Reshaping a minibinder against a fungal cupin

The starting design is a 64-residue minibinder that lays its fourth strand alongside a strand of its target, a fungal cupin type-2 domain-containing protein. Every structure here is a prediction, and the binding outcomes are computed estimates that have not been measured.

Target sequence: MLAESNNCDFLKKYDGSHVEPLWTVMEAMVPPHPNPKCVPHLWEYEKIKPALLEAGEKVGEYEAERRVLMLVNPNMKAPYTTDTLYAGLQLINPGETAPAHRHRAFALRFIIEGQRGFTAVEGEKIYMNKGDVILTPPWTWHDHGHEGDDVMIWLDGLDLPIFQNIPVNFAENYEERRYPSEKAENSSLKFSWEPVEEALNANKLQVDYADYEYRKPDGKPLSHIIGGEAERINAGGASVTRRETCSRVAHVYAGQGYSELVDVKGNKTVLKWKPNDTFVIPAWSWITHHSEDNVDSYLFSFNDKPLQENLGLYKAETK

Starting design: MPTPEEIEAARREARREHRATGGLRPYESTLGNIRFVIEPNSSFIQQVIYNEAGKPVHVHFSPA

Predicted starting complex, target first:
């Protein structure tokens, strides 16, 4: 019965002043809790990979420049995977080049499959193996190539949604297809999976759940906006149940299981996952991961926790 | 329960102390339900989180 309580007819004589009463929309402007638009969702790699392979056959490297299928939240539109995060699956065929460019948006890559593909960043040619995380920091010249024999596929993680509300992304193409680069053996932009798994396994016999926070050599998060994590859930075990104000995109490195989510409205969702599946954890949703009885599970994820912290917005709870 | 800010401050102190000893001595401290551990010559901080019954339920790792 807001019409009676609002009594706004007196405002009609101010039509055209470009003002609106806050009191008619107070809860929408100042909600009692976070109200993300994205919903939980899982993309099955088994179903997406055939589409990506078909794109590799039907769309040439010059037409595509970067052959990516965006993982679009079903309750939103591109570029939204979550309210703040973008994810996509990229394919490069043997011998192809994704041409050199630079942009303000940060990107990371988590390598799913393929051998002898590389990302070249500002003169460093970085070869990529399954489970590696490779960074392209904002405004760095970068390109991709593939010297191997089979398709190369990776998960992209970007802060593109931030620019939908803060429209200051810039991009440039380089004058050549590749920015000059040489093989880099120990790039600070590459995070191999093996040390991460070693850390995750250090107390596997004592505790069913561990996570690992990616940090650059200087101790800072992967970017001002995006952070990365990896997780281990022992066979038959479960993670702690937590919620954070940041959102998260999770990817199954190995194992099989399911995740239980409870959103801000109390709606429950169960996402069953297998290796290489990708799924969304919305802001302020309770999340619990469970591994099947006969297998350990390992997840990679990225989030906007650094953004939340830099803006003084980060909050987290554990049950 | 420690706040995220208190936890980050504890990690910074752990890194500072670890560096001050050249990484040669074990580091251990406690903040609420979290035990911070750095083993000698280790490249990471362990945060062992305990439940109300005193059982470890979660370990968080980050670079030292």
């Amino acid at each position: 019965m807001l019409a009676e309580s609002n009594n706004c007819d007196f405002l009609k004589k101010y039509d055209g002043s470009h003002v609106e009463p806050l009191w008619t929309v107070m809860e929408a402007m100042v909600p009692p809790h976070p109200n993300p638009k994205c919903v939980p969702h899982l993309w099955e790699y088994e179903k997406i990979k055939p589409a990506l392979l078909e794109a590799g056959e039907k769309v040439g490297e010059y037409e595509a420049e970067r052959r990516v299928l965006m993982l679009v939240n079903p309750n939103m539109k591109a570029p939204y995977t979550t309210d703040t995060l973008y994810a996509g699956l990229q394919l490069i065929n043997p011998g192809e080049t994704a041409p050199a460019h630079r942009h303000r948006a940060f990107a990371l890559r988590f390598i799913i499959e393929g051998q002898r593909g590389f990302t070249a960043v500002e003169g460093e040619k970085i070869y990529m193996n399954k489970g590696d995380v490779i960074l392209t920091p904002p405004w760095t010249w970068h390109d991709h190539g593939h010297e191997g024999d089979d398709v190369m596929i990776w998960l992209d993680g970007l802060d593109l949604p931030i620019f939908q509300n803060i429209p200051v992304n810039f991009a440039e193409n380089y004058e050549e297809r590749r920015y000059p680069s040489e093989k880099a053996e120990n790039s600070s932009l590459k995070f191999s999976w093996e040390p991460v798994e070693e850390a995750l396994n250090a107390n596997k016999l004592q505790v069913d759940y561990a996570d690992y926070e990616y940090r650059k050599p200087d101790g800072k998060p992967l970017s001002h906006i995006i952070g990365g994590e990896a997780e281990r859930i022992n066979a038959g075990g479960a993670s702690v149940t937590r919620r954070e104000t940041c959102s998260r995109v999770a990817h199954v490195y190995a194992g099989q299981g399911y995740s239980e989510l409870v959103d801000v409205k109390g709606n429950k969702t169960v996402l069953k996952w297998k290796p290489n599946d990708t799924f969304v954890i919305p802001a302020w949703s309770w999340i619990t991961h469970h591994s099947e009885d006969n297998v350990d599970s390992y997840l990679f994820s990225f989030n906007d926790k650094p953004l939340q912290e830099n803006l003084g917005l980060y909050k987290a709870e554990t049950k | 329960m420690p706040t995220p800010e208190e936890i980050e401050a504890a990690r910074r102190e752990a890194r500072r102390e670890h560096r001050a000893t050249g990484g040669l001595r074990p580091y251990e401290s406690t903040l609420g339900n979290i035990r911070f551990v750095i083993e000698p010559n280790s490249s990471f901080i362990q945060q062992v989180i305990y439940n109300e019954a005193g059982k470890p339920v979660h370990v968080h790792f980050s670079p030292a």

The backbones of binder Val59 and Phe61 hydrogen-bond with target Tyr209, Asp211 and Glu213. On one face of this strand pair, binder Phe44 and Phe61 meet a target helix around Ala199. On the other, binder His58 and His60 reach Asp211. The binder's first helix lies near target Arg215 and Tyr314. Each trial alters the working design, the best so far, and is compared with it. Changed residues always belong to the binder.

1. What follows from changing Pro4 to Val, His58 to Thr and Ser62 to Val? Pro4, in the helix, rests on target Tyr314. On the fourth strand, His58 lies against target Tyr209 and Val240 and hydrogen-bonds to Asp211, while Ser62 grazes Glu213. The set is expected to hurt badly and is dropped. The variant cannot be placed reliably on the target, so there are no contacts to explain the loss or single out a cause.

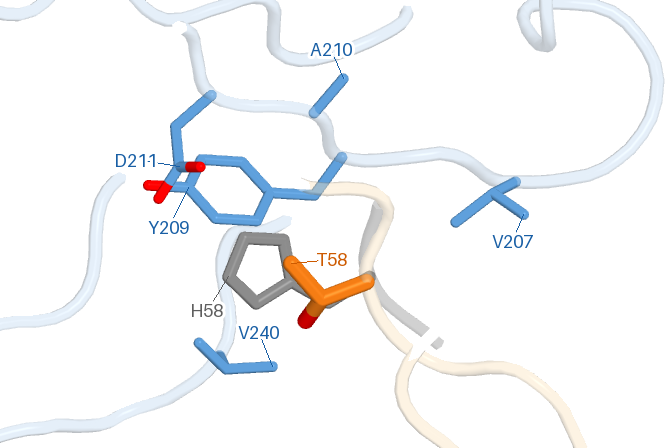
His58 to Thr near target Tyr209, Asp211 and Val240, with the old side chain gray, the new one orange and target residues blue. Dashes in these pictures mark polar contacts in a single prediction; only those that persist from model to model count as bonds in the text.

2. What about His58 to Arg with Ser62 to Thr, at those same strand positions? This pair is expected to help and enters the working design. Arg58 keeps the contacts with target Tyr209 and Val240 and forms a salt bridge with Asp211, despite the like charge of Arg242 nearby. Thr62 settles against target Glu213, and binder Val57 now meets Val240. Arginine plausibly suits this spot because its long stem covers nonpolar surface while its tip pairs with the acid, though Thr62 may share the credit.

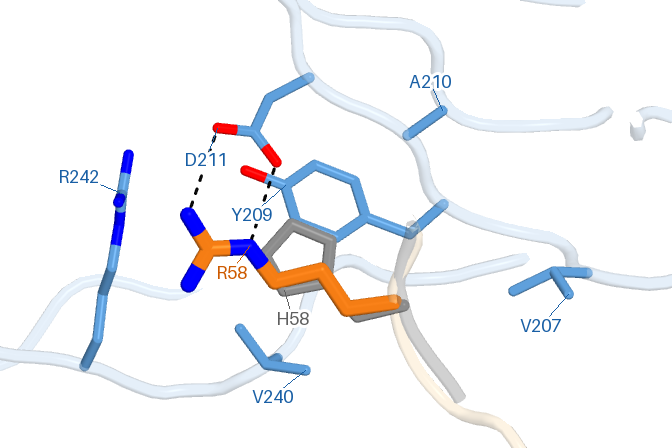
His58 to Arg among target Tyr209, Asp211, Val240 and Arg242.

3. How does the design fare with Arg58 to Leu and Phe61 to Tyr? Arg58 bridges to target Asp211, and the Phe61 ring sits among Ala199, Ala202, Ala210 and Tyr212. The changes are expected to hurt a great deal, and neither is kept. Leu58 touches target Tyr209 and Ala210 but gives up Val240 and the salt bridge. Tyr61 stays in the pocket and hydrogen-bonds to the Ala199 backbone. The losses at position 58 look the likelier cause.

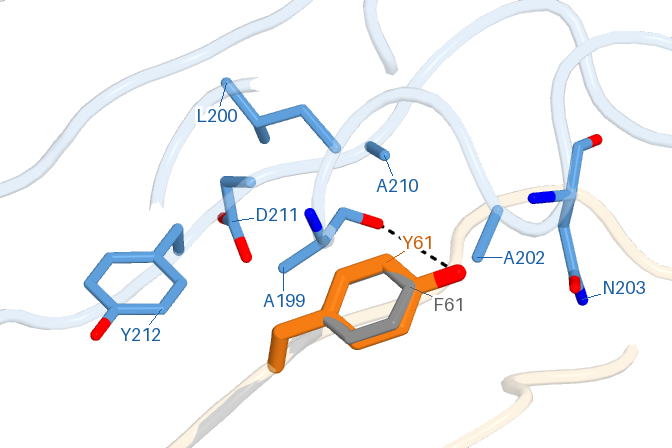
Phe61 to Tyr beside target Ala199, Leu200, Ala210 and Tyr212.

4. Suppose Glu8 changes to Arg and Val59 to Leu: what then? Glu8, in the helix, forms a salt bridge with target Arg215, and the Val59 side chain contacts Asn203 and Val207. Little difference is expected, so the working design stands. Arg8 finds another partner in target Glu309, while Leu59 keeps its strand pairing and also reaches Ala210. Trading one salt bridge for another may leave the balance about even.

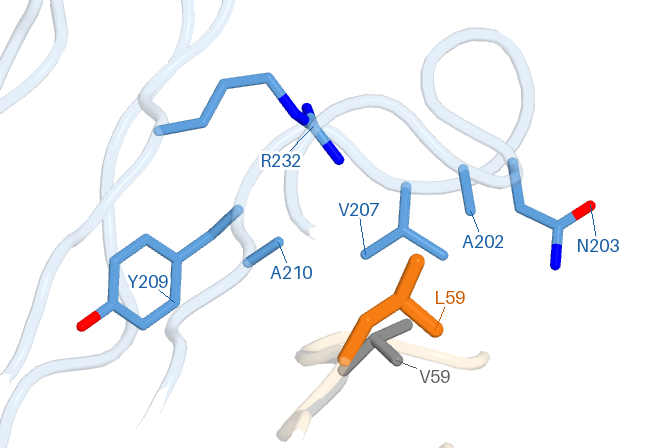
Val59 to Leu near target Asn203, Val207 and Ala210.

5. What is the effect of Val57 to Thr with Phe61 to Lys? Val57, on the fourth strand, leans on target Val240, and Phe61 fills the pocket beside Ala199 and Tyr212. These are expected to hurt and are set aside. Thr57 only skims Val240. Lys61 hydrogen-bonds to target Asn203 and the Ala199 backbone and still meets Tyr212, but loses the nonpolar contacts with the alanines. Both changes thin the hydrophobic contact, which the new hydrogen bonds apparently cannot repay.

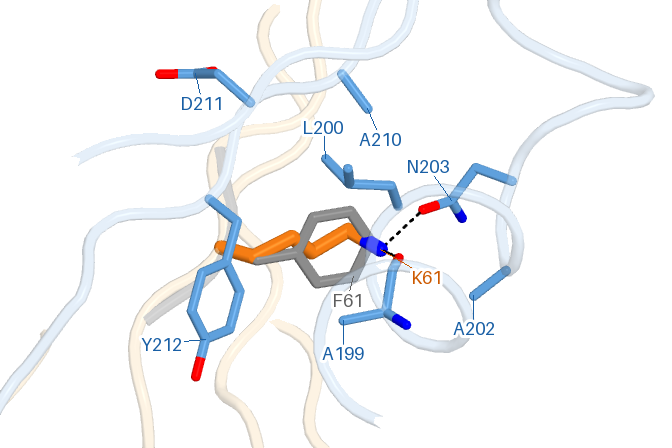
Phe61 to Lys near target Ala199, Asn203 and Tyr212.

6. Where do Gln46 to Asn and Arg58 to Ile lead? Gln46, on the third strand, brushes target Asn203, while Arg58 spans Tyr209, Val240 and Asp211. The pair is expected to hurt severely and goes no further. No dependable bound arrangement emerges. Isoleucine cannot pair with an acid, which may matter, but the shortened residue 46 could also contribute.

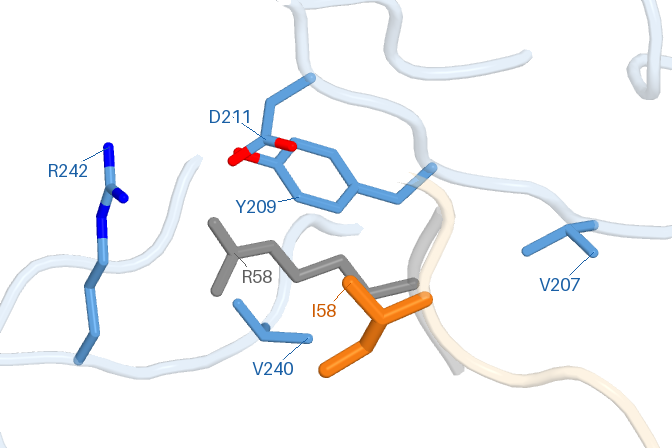
Arg58 to Ile near target Tyr209, Asp211 and Val240.

7. What happens with Arg58 to Tyr and Phe61 to Tyr, replacing the salt bridge to target Asp211 and the ring beside Ala199? Predicted binding is about the same, and the working design is unchanged. Tyr58 lacks the salt bridge but covers both target Tyr209 and Val240. Tyr61 keeps its pocket and hydrogen-bonds to Asn203 and the Ala199 backbone. This variant differs from that of trial 3 only at position 58, so tyrosine is predicted to serve much better there than leucine, perhaps through its longer reach and polar tip.

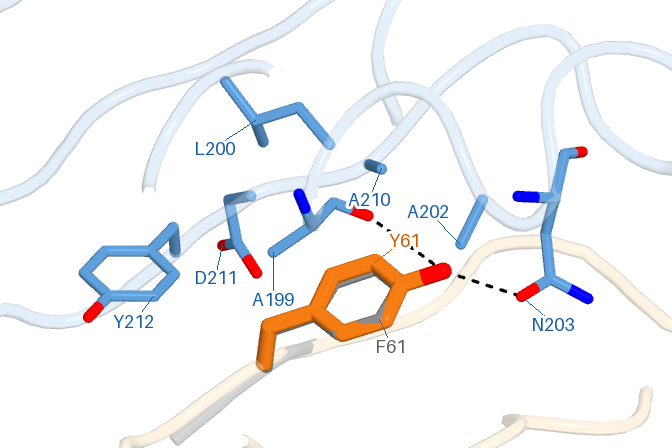
Phe61 to Tyr beside target Ala199, Asn203 and Tyr212.

8. How do His60 to Arg, Phe61 to Leu and Pro63 to Val play out? His60 hydrogen-bonds to target Asp211 and Glu213, Phe61 occupies the pocket, and Pro63, at the strand's end, lies against Tyr212 and Arg215. Together they are expected to help, and all are carried forward. Arg60 forms salt bridges with target Asp211, Glu213 and Glu229, although Lys305 is close. Leu61 contacts Ala199, Leu200 and Tyr212, while Val63 makes only glancing contact. Elsewhere, binder Gln46 gains a hydrogen bond to Asn203. Placing a positive charge in an acidic cluster is the most plausible gain, but it is not tested alone.

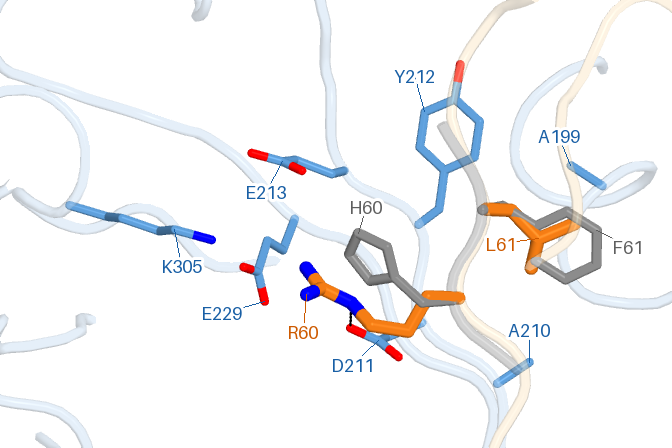
Phe61 to Leu and His60 to Arg, with target Ala199, Asp211, Tyr212, Glu213 and Glu229.

9. What comes of Glu8 to Asp and Gln46 to Tyr? Glu8 pairs with target Arg215, and Gln46 now hydrogen-bonds to Asn203. They are expected to hurt considerably and are discarded. The shorter Asp8 hardly reaches Arg215. Tyr46 loses the hydrogen bond and lies against target Ala202, which binder Phe44 no longer touches. Losing these polar links probably outweighs some new contacts made by the binder's helix.

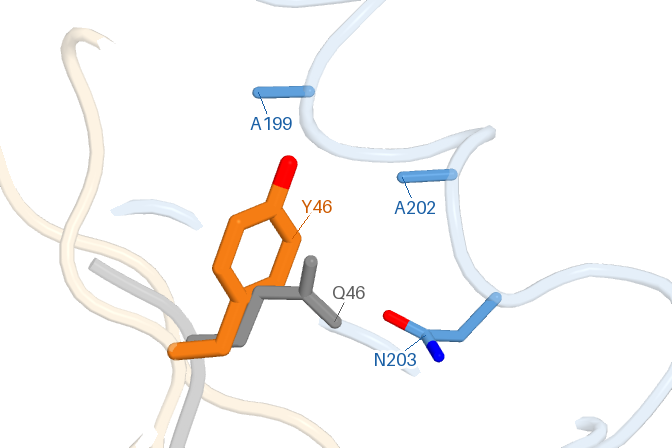
Gln46 to Tyr next to target Ala199, Ala202 and Asn203.

10. What if Pro56 changes to Leu and Val63 back to Pro? Pro56, in the loop before the fourth strand, touches target Val207, while Val63 sits loosely by Tyr212 and Arg215. The combination is expected to help and becomes the working design. Leu56 extends over target Gln206 as well as Val207, and Pro63 regains close contact with Tyr212 and Arg215. Binder Arg15 also hydrogen-bonds to the Pro217 backbone. A snugger fit at both ends of the strand is the likely reason.

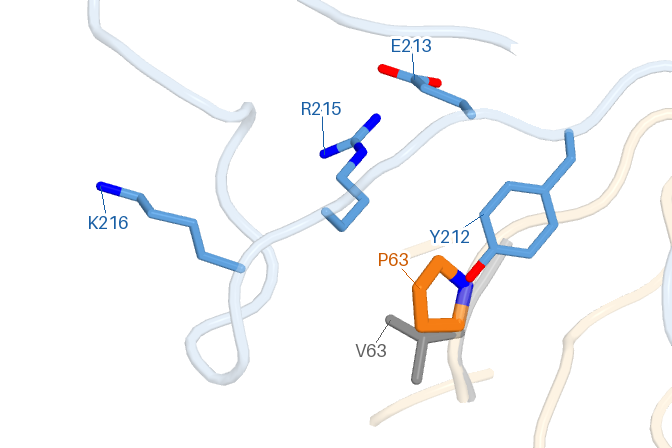
Val63 to Pro near target Tyr212, Arg215 and Lys216.

11. How should Arg11 to Trp and Pro63 to Val compare? Arg11, in the helix, hydrogen-bonds to the target Gly219 backbone but is near the like-charged Arg215, and Pro63 nestles against Tyr212 and Arg215. This variant is expected to hurt and is not adopted. Trp11 lies against Arg215 and Gly219, removing both the repulsion and the hydrogen bond. Val63 again sits loosely, which fits a preference for proline, though either change could be responsible.

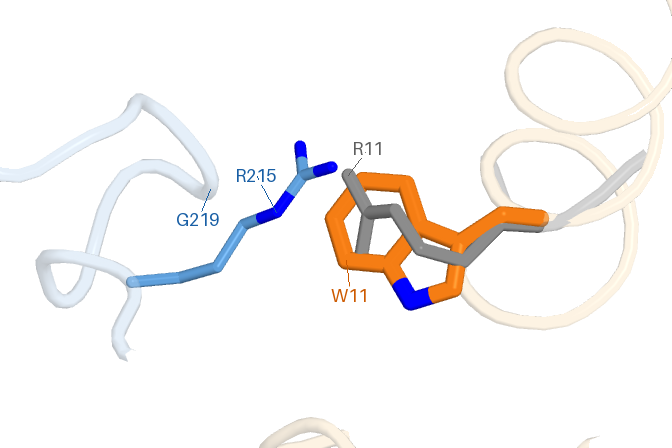
Arg11 to Trp beside target Arg215 and Gly219.

12. What results from Pro4 to Lys and Arg58 to Leu, given that Pro4 rests on target Tyr314 and Arg58 ties together Tyr209, Val240 and Asp211? They are expected to hurt heavily, and the working design stays. The prediction yields no trustworthy placement, leaving the cause open, although Leu58 was also part of the large loss in trial 3.

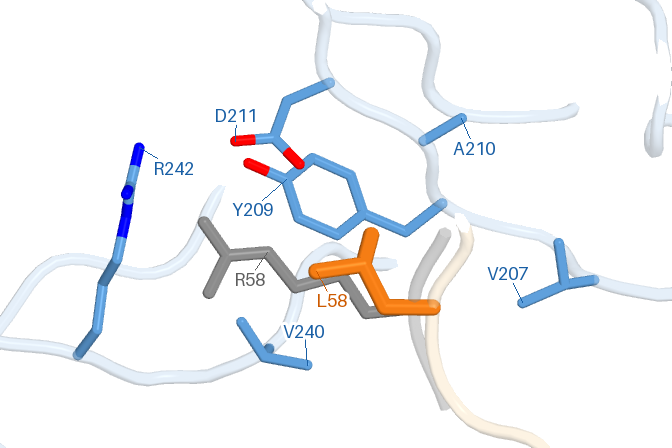
Arg58 to Leu near target Tyr209, Asp211 and Val240, with the variant laid onto the earlier design's pose.

13. What about Leu56 to Gln with Arg58 to Phe? Leu56 covers target Gln206 and Val207, and Arg58 pairs with Asp211. The changes are expected to hurt sharply and are rejected. Gln56 keeps only Val207. Phe58 touches target Tyr209 and Val240 without the salt bridge, and binder Val59 loses its backbone hydrogen bond to Tyr209, suggesting that this end of the strand loosens. Tyr58 was tolerated in trial 7, so the missing salt bridge is probably not the whole story.

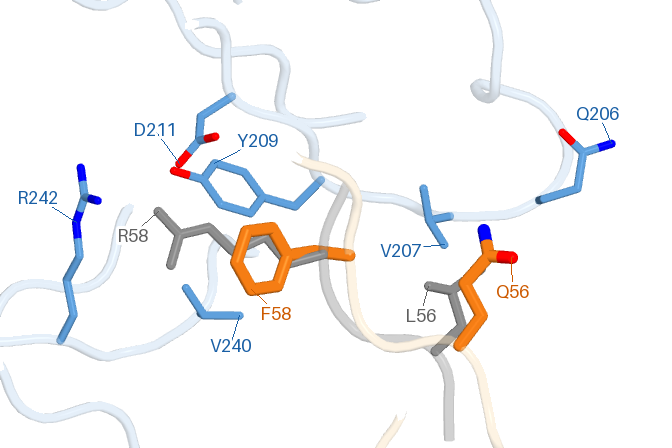
Arg58 to Phe and Leu56 to Gln near target Gln206, Val207, Tyr209, Asp211 and Val240.

14. How do Glu8 to Leu and Leu56 to Phe turn out, when Glu8 bridges to target Arg215 and Leu56 lies over Gln206 and Val207? They are expected to hurt greatly, and neither is retained. Leu8 scarcely meets Arg215, and Phe56 touches only Val207. Binder Val57 loses target Val240 and Arg58 loses Tyr209, so the bulky ring may unseat its neighbours. Leaving position 8 without any salt bridge may add to the damage.

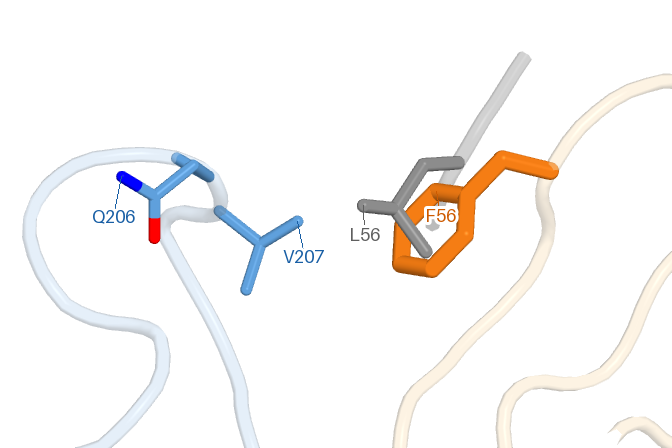
Leu56 to Phe beside target Gln206 and Val207.

The best design overall comes from trial 10 and differs from the start by carrying Leu56, Arg58, Arg60, Leu61 and Thr62. Its interface is modelled with confidence, and it is predicted to bind far better than the starting design.

Final design: MPTPEEIEAARREARREHRATGGLRPYESTLGNIRFVIEPNSSFIQQVIYNEAGKLVRVRLTPA

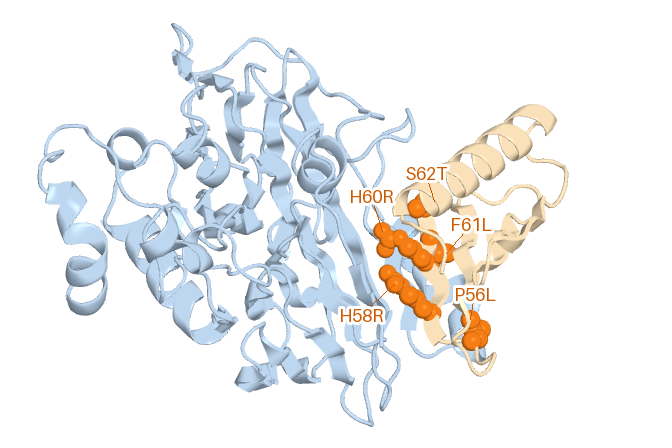
The final complex, with the target pale blue, the binder pale orange and side chains that differ from the start shown as orange spheres.

For this target, the predictions favor a strand paired through binder positions 59 and 61 with target Tyr209, Asp211 and Glu213. On the acidic face they favor arginine at 58, covering Tyr209 and Val240 while reaching Asp211, and arginine at 60, among Asp211, Glu213 and Glu229. The opposite face suits hydrophobic side chains: valine or leucine at 59, and leucine or an aromatic ring at 61. Leu56 and Pro63 fit the ends, supported by Val57, a hydrogen-bonding Gln46 and a residue at 8 able to form a salt bridge.

The predictions argue against threonine, leucine, isoleucine or phenylalanine at 58, lysine at 61, glutamine or phenylalanine at 56, aspartate or leucine at 8, and replacing Pro4, Arg11 or Gln46. Because the changes came in groups, these preferences rest mostly on combined outcomes and their modelled contacts.